Tuning an antibody against an acylphosphatase

The target is an acylphosphatase from Prosthecochloris: MEKRVRAEVSGRVQGVGFRMFIFQKAIRLGLVGQVGNLDNGNVAIDVQGSEELVTKLLEAAHSGPPAATVSDITVQPLPLDMAVRDFIITA

The starting binder is an antibody Fv: VH: QVQLVQSGAEVKKPGASVKVSCKASGYDFIFYYIHWVRQAPGQGLEWMGYIKPHSGNPKYNEKFKGKATMTSDTSASTAYMELSSLRSDDTAVYYCARQDLDSLGLDYWGQGTTVTVSS VL: DIVMTQSPSTLSASVGDRVTITCKASQSVSKNLAWYQQKPGKAPKLLISDASSLQSGVPSRFSGSGSGTEFTLTISSLQPDDFATYFCQQTKDYPYTFGQGTKLEIK

The two are predicted to dock like this:
């Protein structure tokens, strides 16, 4: 079952390799979407793929890379966007 | 040790084409974008675009669409940029550079390839 | 395109001086700003990313600050190795434009 979600990750998550960590996991899992930094200091993940693989990405996001400290992740569903065929890092 | 090694200098006549290579080593090639940046003699740096090795999809500065074609060969860990219909004002040093995907900065650069277009 | 304007274009200074180079963006780039050093005949070298994050191996006398539209690169005590041309680059929106450069010369 295809699923798309937006996750907002709070904590010490910018400037610690978090976007790269998510990008690498998403590519390995074959997921599409994007990850970027928010002005409030959080990281936004917009990810689409099978429910199982999206769940794996979100589980990995709770751990993060070694330098990160994740304090919370909020998740909301999004409408599917079948035109998205890549995973990218945004500013 | 991350390294980007570019192909050697080229001298071309107007109307010709040139293909510059950028061979990467010391890291996993598919996880980093390769950007192309040009520097005309005595001038600053100009961003031309990038190639995403994992998907093969380029992103171009609109100024260089139709002029530049960016590709990659993941089995060879090599990025390419081809310049077509060369003119004298295409004379420049062309750099490849790896994008750090956490900060989006260009953290490792090739040594540059000088392309000279003379009539 | 986001226009990046550096000032000054040329800066003359002596070893030991504190120098500041400014980069202004034509619209907000948040903290998506990198600084590069380039010596003649050489590729640029990344000094600072995300406006203020110092790259590994870059001396601590280099620092960056700012967000939005105005950014500074500061060298707290100039060394002979620091005479070079410095470029800023925004990484917020395509095309990822550079400033025109600031040449730092020995007085």
């Amino acid at each position: 079952m295809e699923k798309r979600v937006r996750a907002e990750v709070s904590g010490r998550v910018q400037g610690v390799g978090f976007r790269m960590f998510i990008f690498q996991k998403a590519i390995r899992l074959g997921l599409v979407g994007q990850v970027g930094n928010l002005d409030n200091g959080n990281v936004a993940i917009d990810v689409q793929g099978s429910e199982e693989l999206v769940t794996k990405l979100l589980e990995a996001a709770h751990s993060g890379p070694p330098a990160a400290t994740v304090s919370d992740i909020t998740v909301q569903p999004l409408p599917l966007d079948m035109a998205v065929r890549d995973f990218i890092i945004t500013a | 040790q991350v390294q980007l090694v570019q192909s050697g200098a080229e001298v071309k006549k107007p109307g010709a084409s040139v293909k510059v290579s950028c061979k990467a080593s010391g890291y996993d090639f598919i996880f980093y974008y390769i950007h192309w940046v040009r520097q005309a003699p005595g001038q600053g740096l100009e961003w031309m675009g990038y190639i995403k090795p994992h998907s093969g999809n380029p992103k171009y500065n609109e100024k260089f669409k139709g002029k530049a074609t960016m590709t990659s060969d993941t089995s060879a860990s090599t990025a390419y940029m081809e310049l077509s219909s060369l003119r004298s004002d295409d004379t420049a040093v062309y750099y490849c550079a790896r994008q750090d995907l956490d900060s989006l900065g260009l953290d490792y650069w090739g040594q540059g390839t000088t392309v000279t277009v003379s009539s | 395109d986001i226009v990046m304007t550096q000032s000054p274009s040329t800066l003359s200074a002596s070893v030991g001086d504190r120098v500041t180079i400014t980069c202004k963006a034509s619209q907000s780039v948040s903290k998506n700003l990198a600084w590069y050093q380039q010596k003649p005949g050489k590729a640029p070298k990344l000094l600072i990313s995300d406006a203020s994050s110092l790259q590994s191996g870059v001396p601590s006398r280099f620092s960056g600050s700012g967000s939005g539209t105005e950014f500074t690169l500061t060298i707290s005590s100039l060394q002979p190795d620091d005479f070079a041309t410095y470029f800023c680059q925004q990484t917020k929106d395509y095309p990822y434009t550079f400033g025109q450069g600031t040449k730092l010369e020995i007085k």

Numbering runs sequentially along each chain, and residues without a VH or VL label belong to the target. Every structure and binding outcome here is a computer prediction, with nothing measured at the bench.

The site spans a helix (Phe18 to Arg28), the loop before it (Gly15 to Gly17), and a strand with its flanking residues (Asp86 to Ala91). At the start, VH Phe31, Tyr32, Tyr33, His54 and Leu101 lie against the helix, and VH Asp102 meets the loop. VH Lys52, His54 and Ser55 surround Asp86, while VH Leu104 covers Ile89 and Ala91. VL reaches only Asp39 and Ala91.

The first design, bearing VH K52A, is predicted to stick to the target far better than the starting antibody. In CDR-H2, VH Lys52 forms a salt bridge with Asp86, which alanine hardly reaches. That bridge goes, as does the contact of VH Tyr32 with Met20, but VH His54 gains a hydrogen bond to the Phe87 backbone and VH Asn57 gains one to Asp86. The long lysine may have kept its neighbours from settling in. This becomes the running best.

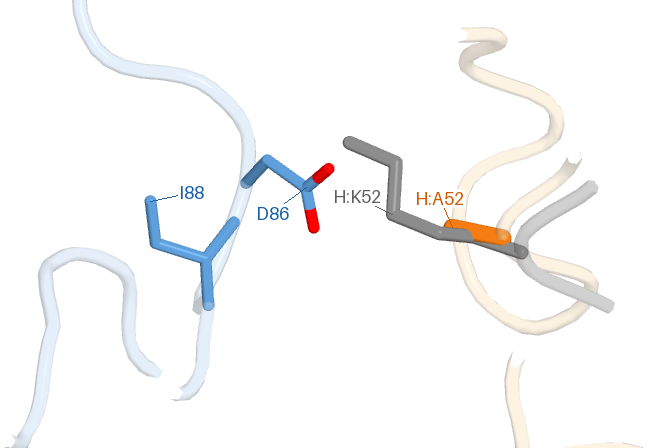
VH K52A beside Asp86 and Ile88, with the old side chain gray, the new one orange and target residues blue. Each close-up shows one of several predicted models, with close polar atoms joined by dashes; the discussion ignores those that don't recur across predictions.

For VH L101P + VH D102E + VL S53T + VL Y96F, the prediction is impaired binding. In CDR-H3, proline loses the leucine's contact with Gln24, and glutamate trades the aspartate's hydrogen bonds to Gly17 and Arg19 for one to the Met20 backbone. VH Tyr33 and VH His54 also leave Phe23. Neither VL position has a lasting contact, so CDR-H3 is the likelier cause.

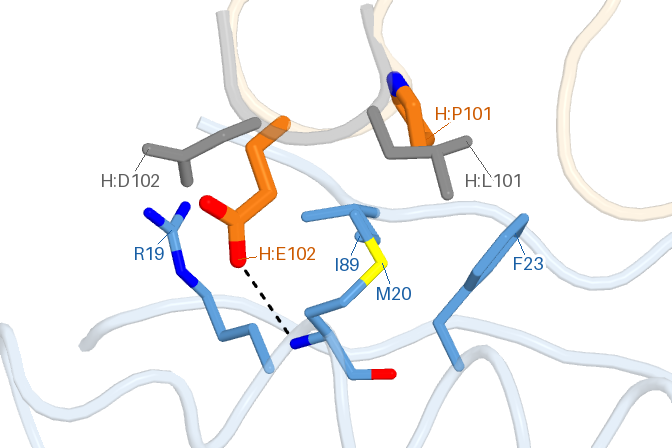
VH D102E and VH L101P near Arg19, Met20 and Phe23, with the old binder laid onto the new pose.

Following VL T91N, the target is expected to be bound about as well as by the running best. Both small polar side chains only graze Ala91 from CDR-L3. VH Tyr32 regains Met20 while VH Leu104 loses Ile89, and the swap is not kept.

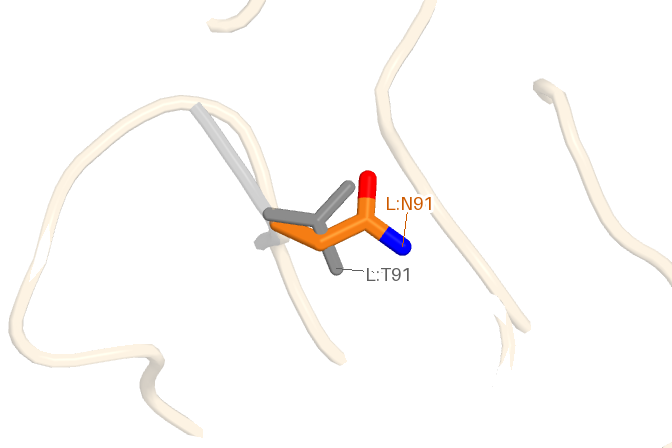
VL T91N, with no target residue close enough to draw.

The computed outcome of VH L104F + VL K31N is an improvement. In CDR-H3, VH Phe104 keeps the leucine's contacts with Ile89 and Ala91 and adds Thr90, so a broad ring plausibly covers the strand's end better. VL position 31 has no stable contact either way, though neighbouring VL Ser30 loses its hydrogen bond to Asp39. Both swaps join the running best.

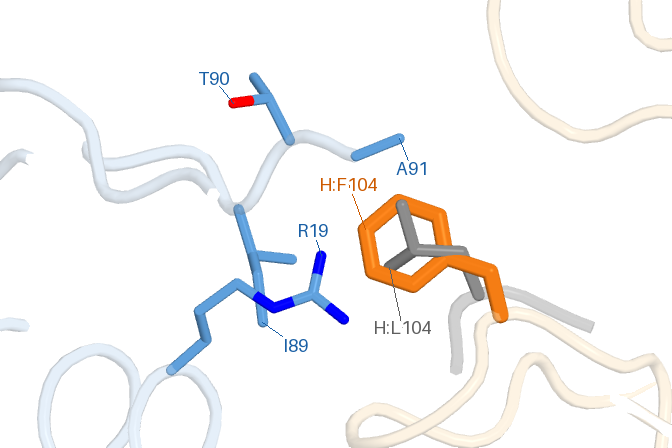
VH L104F beside Ile89, Thr90 and Ala91.

After VH D28E + VH Q99M + VL V29I + VL K92R, the binder is predicted to hold on more loosely than the running best. VH Glu28 gains a salt bridge to Arg28, but VH Met99 and VL Arg92 lose their predecessors' faint contacts, and VL position 29 stays off the target. VH Tyr33 leaves Ile89 and VH Leu101 leaves Gln24. An exposed salt bridge may be poor payment for that packing.

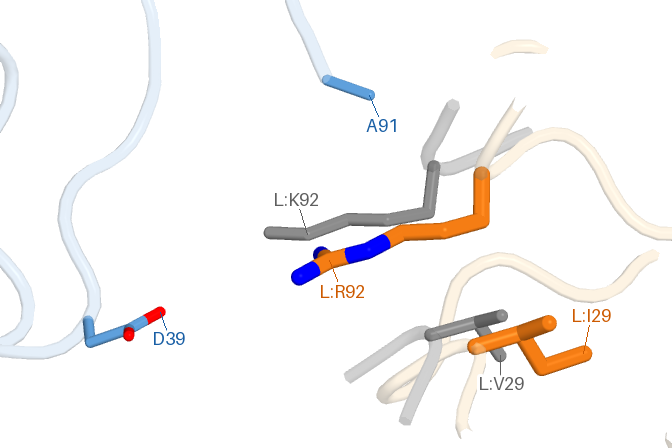
VL K92R and VL V29I, with Asp39 and Ala91.

Modelling VH L101P + VH D102E + VL N31K + VL T91N gives impaired binding. VH Glu102 makes a salt bridge with Arg19 and bonds to the backbone of Arg19 and Met20 instead of Gly17. However, VH Pro101 gives up Phe23 and Gln24 for Ile89, which VH Tyr33 loses. The VL contacts are unchanged, suggesting that thinner coverage of the helix outweighs the new polar contacts.

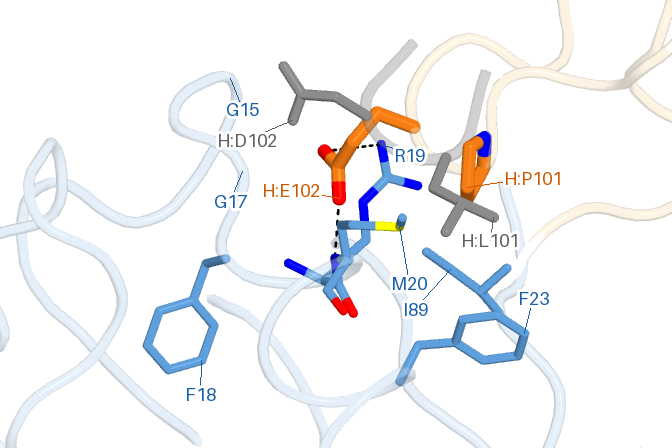
VH D102E and VH L101P among Gly17, Arg19, Met20 and Phe23.

With VH F104L + VL T91V + VL K92R + VL Y96R, the target is expected to be bound about as well as by the running best, which stays in place. The leucine loses Thr90, VH Tyr33 loses Ile89, and VH Asp102 loses its bond to Gly17. The VL swaps add nothing visible, so the contacts do not explain the tie.

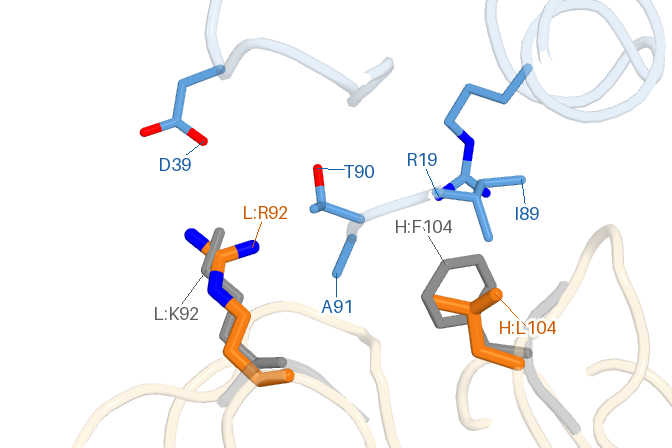
VH F104L and VL K92R, with Asp39, Ile89, Thr90 and Ala91.

The predicted outcome of VH F104L alone is a loss. Leucine still reaches Ile89, Thr90 and Ala91, but VH Tyr33 slips off Ile89. This isolates the phenylalanine as helpful in this setting, perhaps because its bulk supports the surrounding packing.

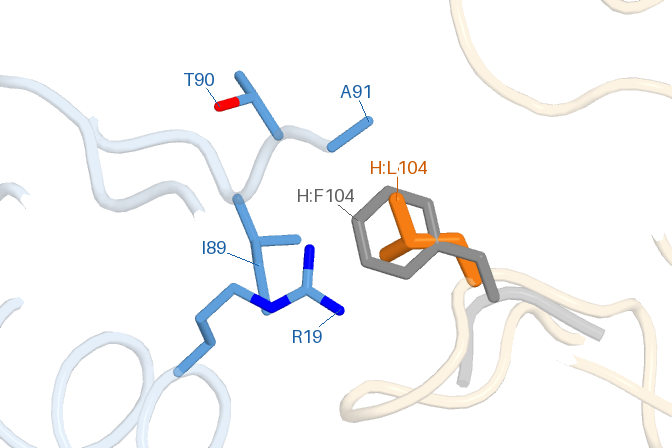
VH F104L beside Ile89, Thr90 and Ala91.

After VH H54R + VH L101H + VH F104V + VL N32F, the modelled hold is far looser, and no reliable pose emerges. The swaps replace VH His54, which links helix and strand, put a polar ring where VH Leu101 meets Met20 and Phe23, shrink VH Phe104, and add bulk near Ala91. Any of these could be responsible.

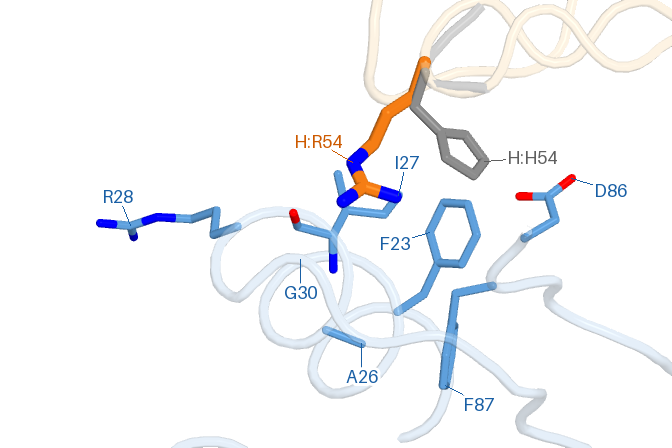
VH H54R near Phe23, Ile27, Asp86 and Phe87, with the variant laid onto the earlier design's pose.

The binder bearing VH L101P + VH D102E + VH S103T + VL T91N is predicted to stick worse than the running best. VH Pro101 retains only Met20, and VH Glu102 gains the Arg19 salt bridge but loses the Gly17 bond. Contacts at the other swapped positions are unchanged. Proline and glutamate again look like a poor fit, though their effects cannot be separated.

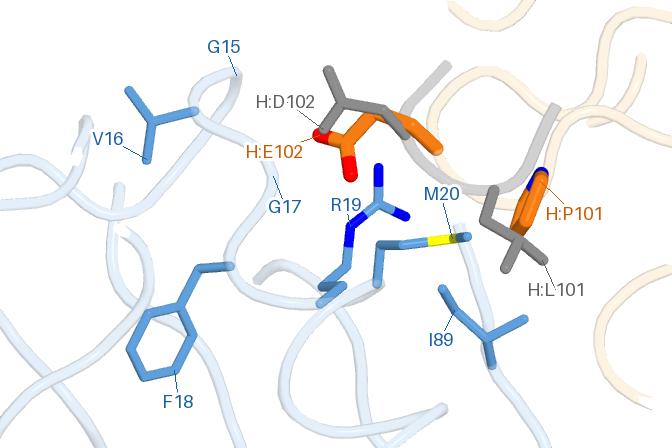
VH D102E and VH L101P near Gly17, Arg19 and Met20.

For VH F104L + VL T91N, the prediction is weaker binding. VH Leu104 keeps only Ala91, which VL Asn91 merely brushes. VH Tyr33 loses Ile89 and VH Leu101 loses Gln24, so packing seems to loosen on both strand and helix, even though VH Tyr32 returns to Met20.

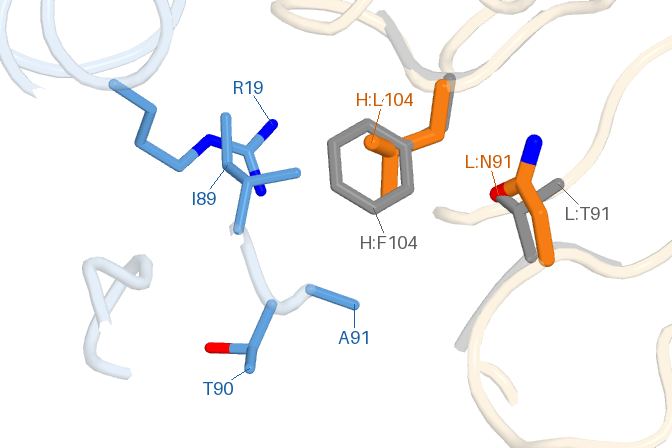
VH F104L and VL T91N, with Ile89, Thr90 and Ala91.

Following VH F104Y, the target is expected to be bound far worse than by the running best. Tyrosine adds only a hydroxyl to the ring that lies on Ile89, Thr90 and Ala91. That group may lack room or a hydrogen-bond partner, but the complex is too uncertain to tell.

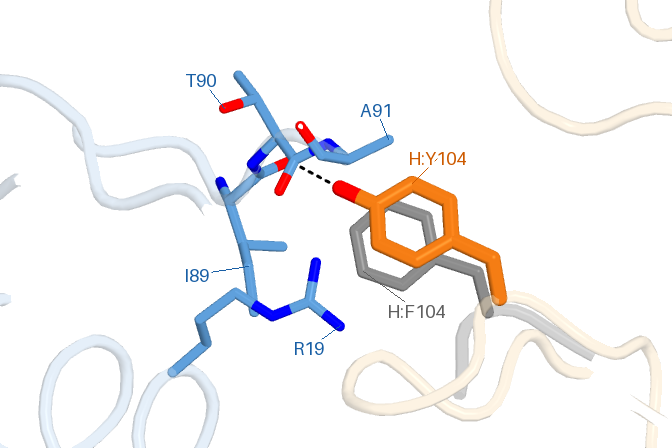
VH F104Y, with Arg19, Ile89, Thr90 and Ala91.

The computed outcome of VH F31M + VH Q99M + VH F104L + VL T91N is an improvement. In CDR-H1, VH Met31 lies on Gln24, Ile27 and Arg28, as the phenylalanine did. VH Leu104 trades Thr90 for Arg19, while VH Met99 only skims Ile89 and VL Asn91 only skims Ala91. Since VH F104L + VL T91N fares worse on its own, one or both methionines appear to make the difference. Their flexible, nonpolar chains may fit more snugly, though the contacts do not show why. The whole set is carried forward.

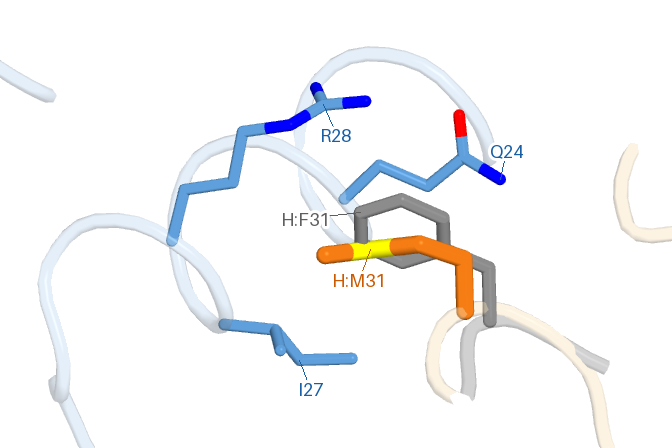
VH F31M beside Gln24, Ile27 and Arg28.

After VH M31L + VH N57H + VH M99Y + VL S30D, the binder is predicted to hold on far more loosely, with no trustworthy pose. The swaps put a branched side chain against the helix, remove the asparagine that bonds to Asp86, add bulk near Ile89 and bring a negative charge near Asp39. Crowding and repulsion are both plausible, but no single swap can be blamed.

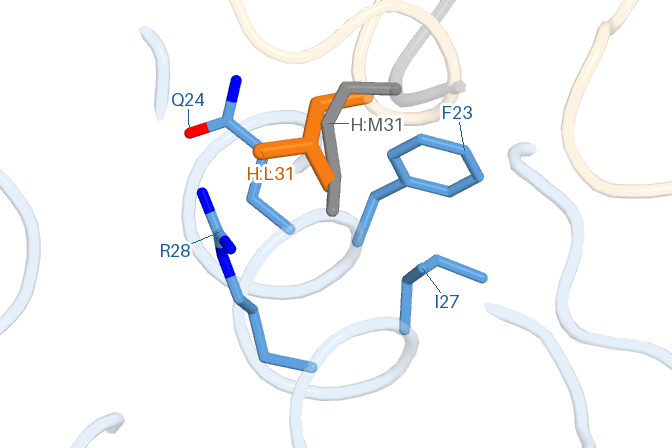
VH M31L, with Phe23, Gln24, Ile27 and Arg28.

The design bearing VH A52T + VH D102L + VL N32M + VL N91Y is predicted to stick far worse than the running best. VH Thr52 bonds to Asp86 while VH Asn57 lets go of it. VH Leu102 keeps the backbone bond to Arg19 and touches Met20, but has no carboxylate to bond with Gly17. VL Tyr91 barely reaches Ala91, and new packing by VL Met32 on Ala91 and VH Tyr33 on Ile88 apparently cannot compensate.

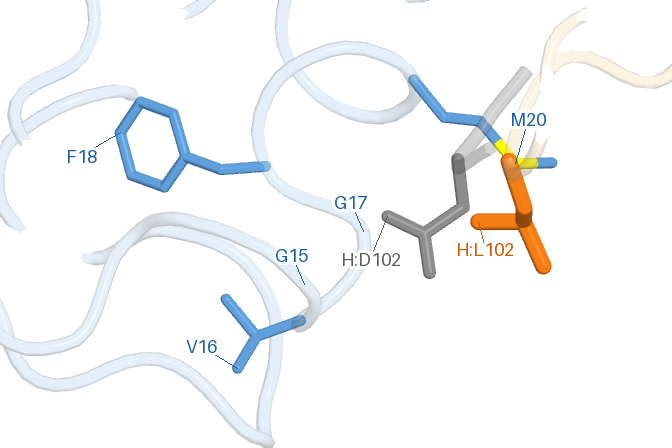
VH D102L near Gly15, Gly17 and Met20.

The best design overall carries VH F31M + VH K52A + VH Q99M + VL K31N + VL T91N. It has a confidently modelled interface and is predicted to bind far better than the start.

Its sequence is: VH: QVQLVQSGAEVKKPGASVKVSCKASGYDFIMYYIHWVRQAPGQGLEWMGYIAPHSGNPKYNEKFKGKATMTSDTSASTAYMELSSLRSDDTAVYYCARMDLDSLGLDYWGQGTTVTVSS VL: DIVMTQSPSTLSASVGDRVTITCKASQSVSNNLAWYQQKPGKAPKLLISDASSLQSGVPSRFSGSGSGTEFTLTISSLQPDDFATYFCQQNKDYPYTFGQGTKLEIK

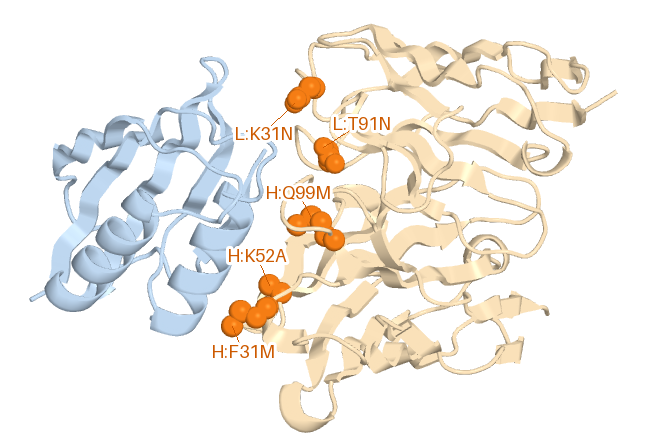
The final complex, with the target pale blue, the binder pale orange and side chains that differ from the start as orange spheres.

Against this target, the predictions favor an interface carried by VH. The helix around Met20, Phe23 and Ile27 suits nonpolar and aromatic cover from VH Met31, Tyr33 and Leu101, with the tyrosine also bonding to the Ile89 backbone. Asp86 suits hydrogen bonds from VH His54, Ser55 and Asn57, with a small alanine at VH position 52. The Gly17 backbone suits the short carboxylate of VH Asp102. The strand's end favors a hydrophobic residue at VH position 104: phenylalanine wins the direct comparison, but leucine serves in the design with VH Met31 and Met99.

The predictions argue against lysine at VH position 52, tyrosine at VH position 104, and the pairing VH L101P + VH D102E. More broadly, they favor preserving close packing and backbone hydrogen bonds over trading them for a salt bridge.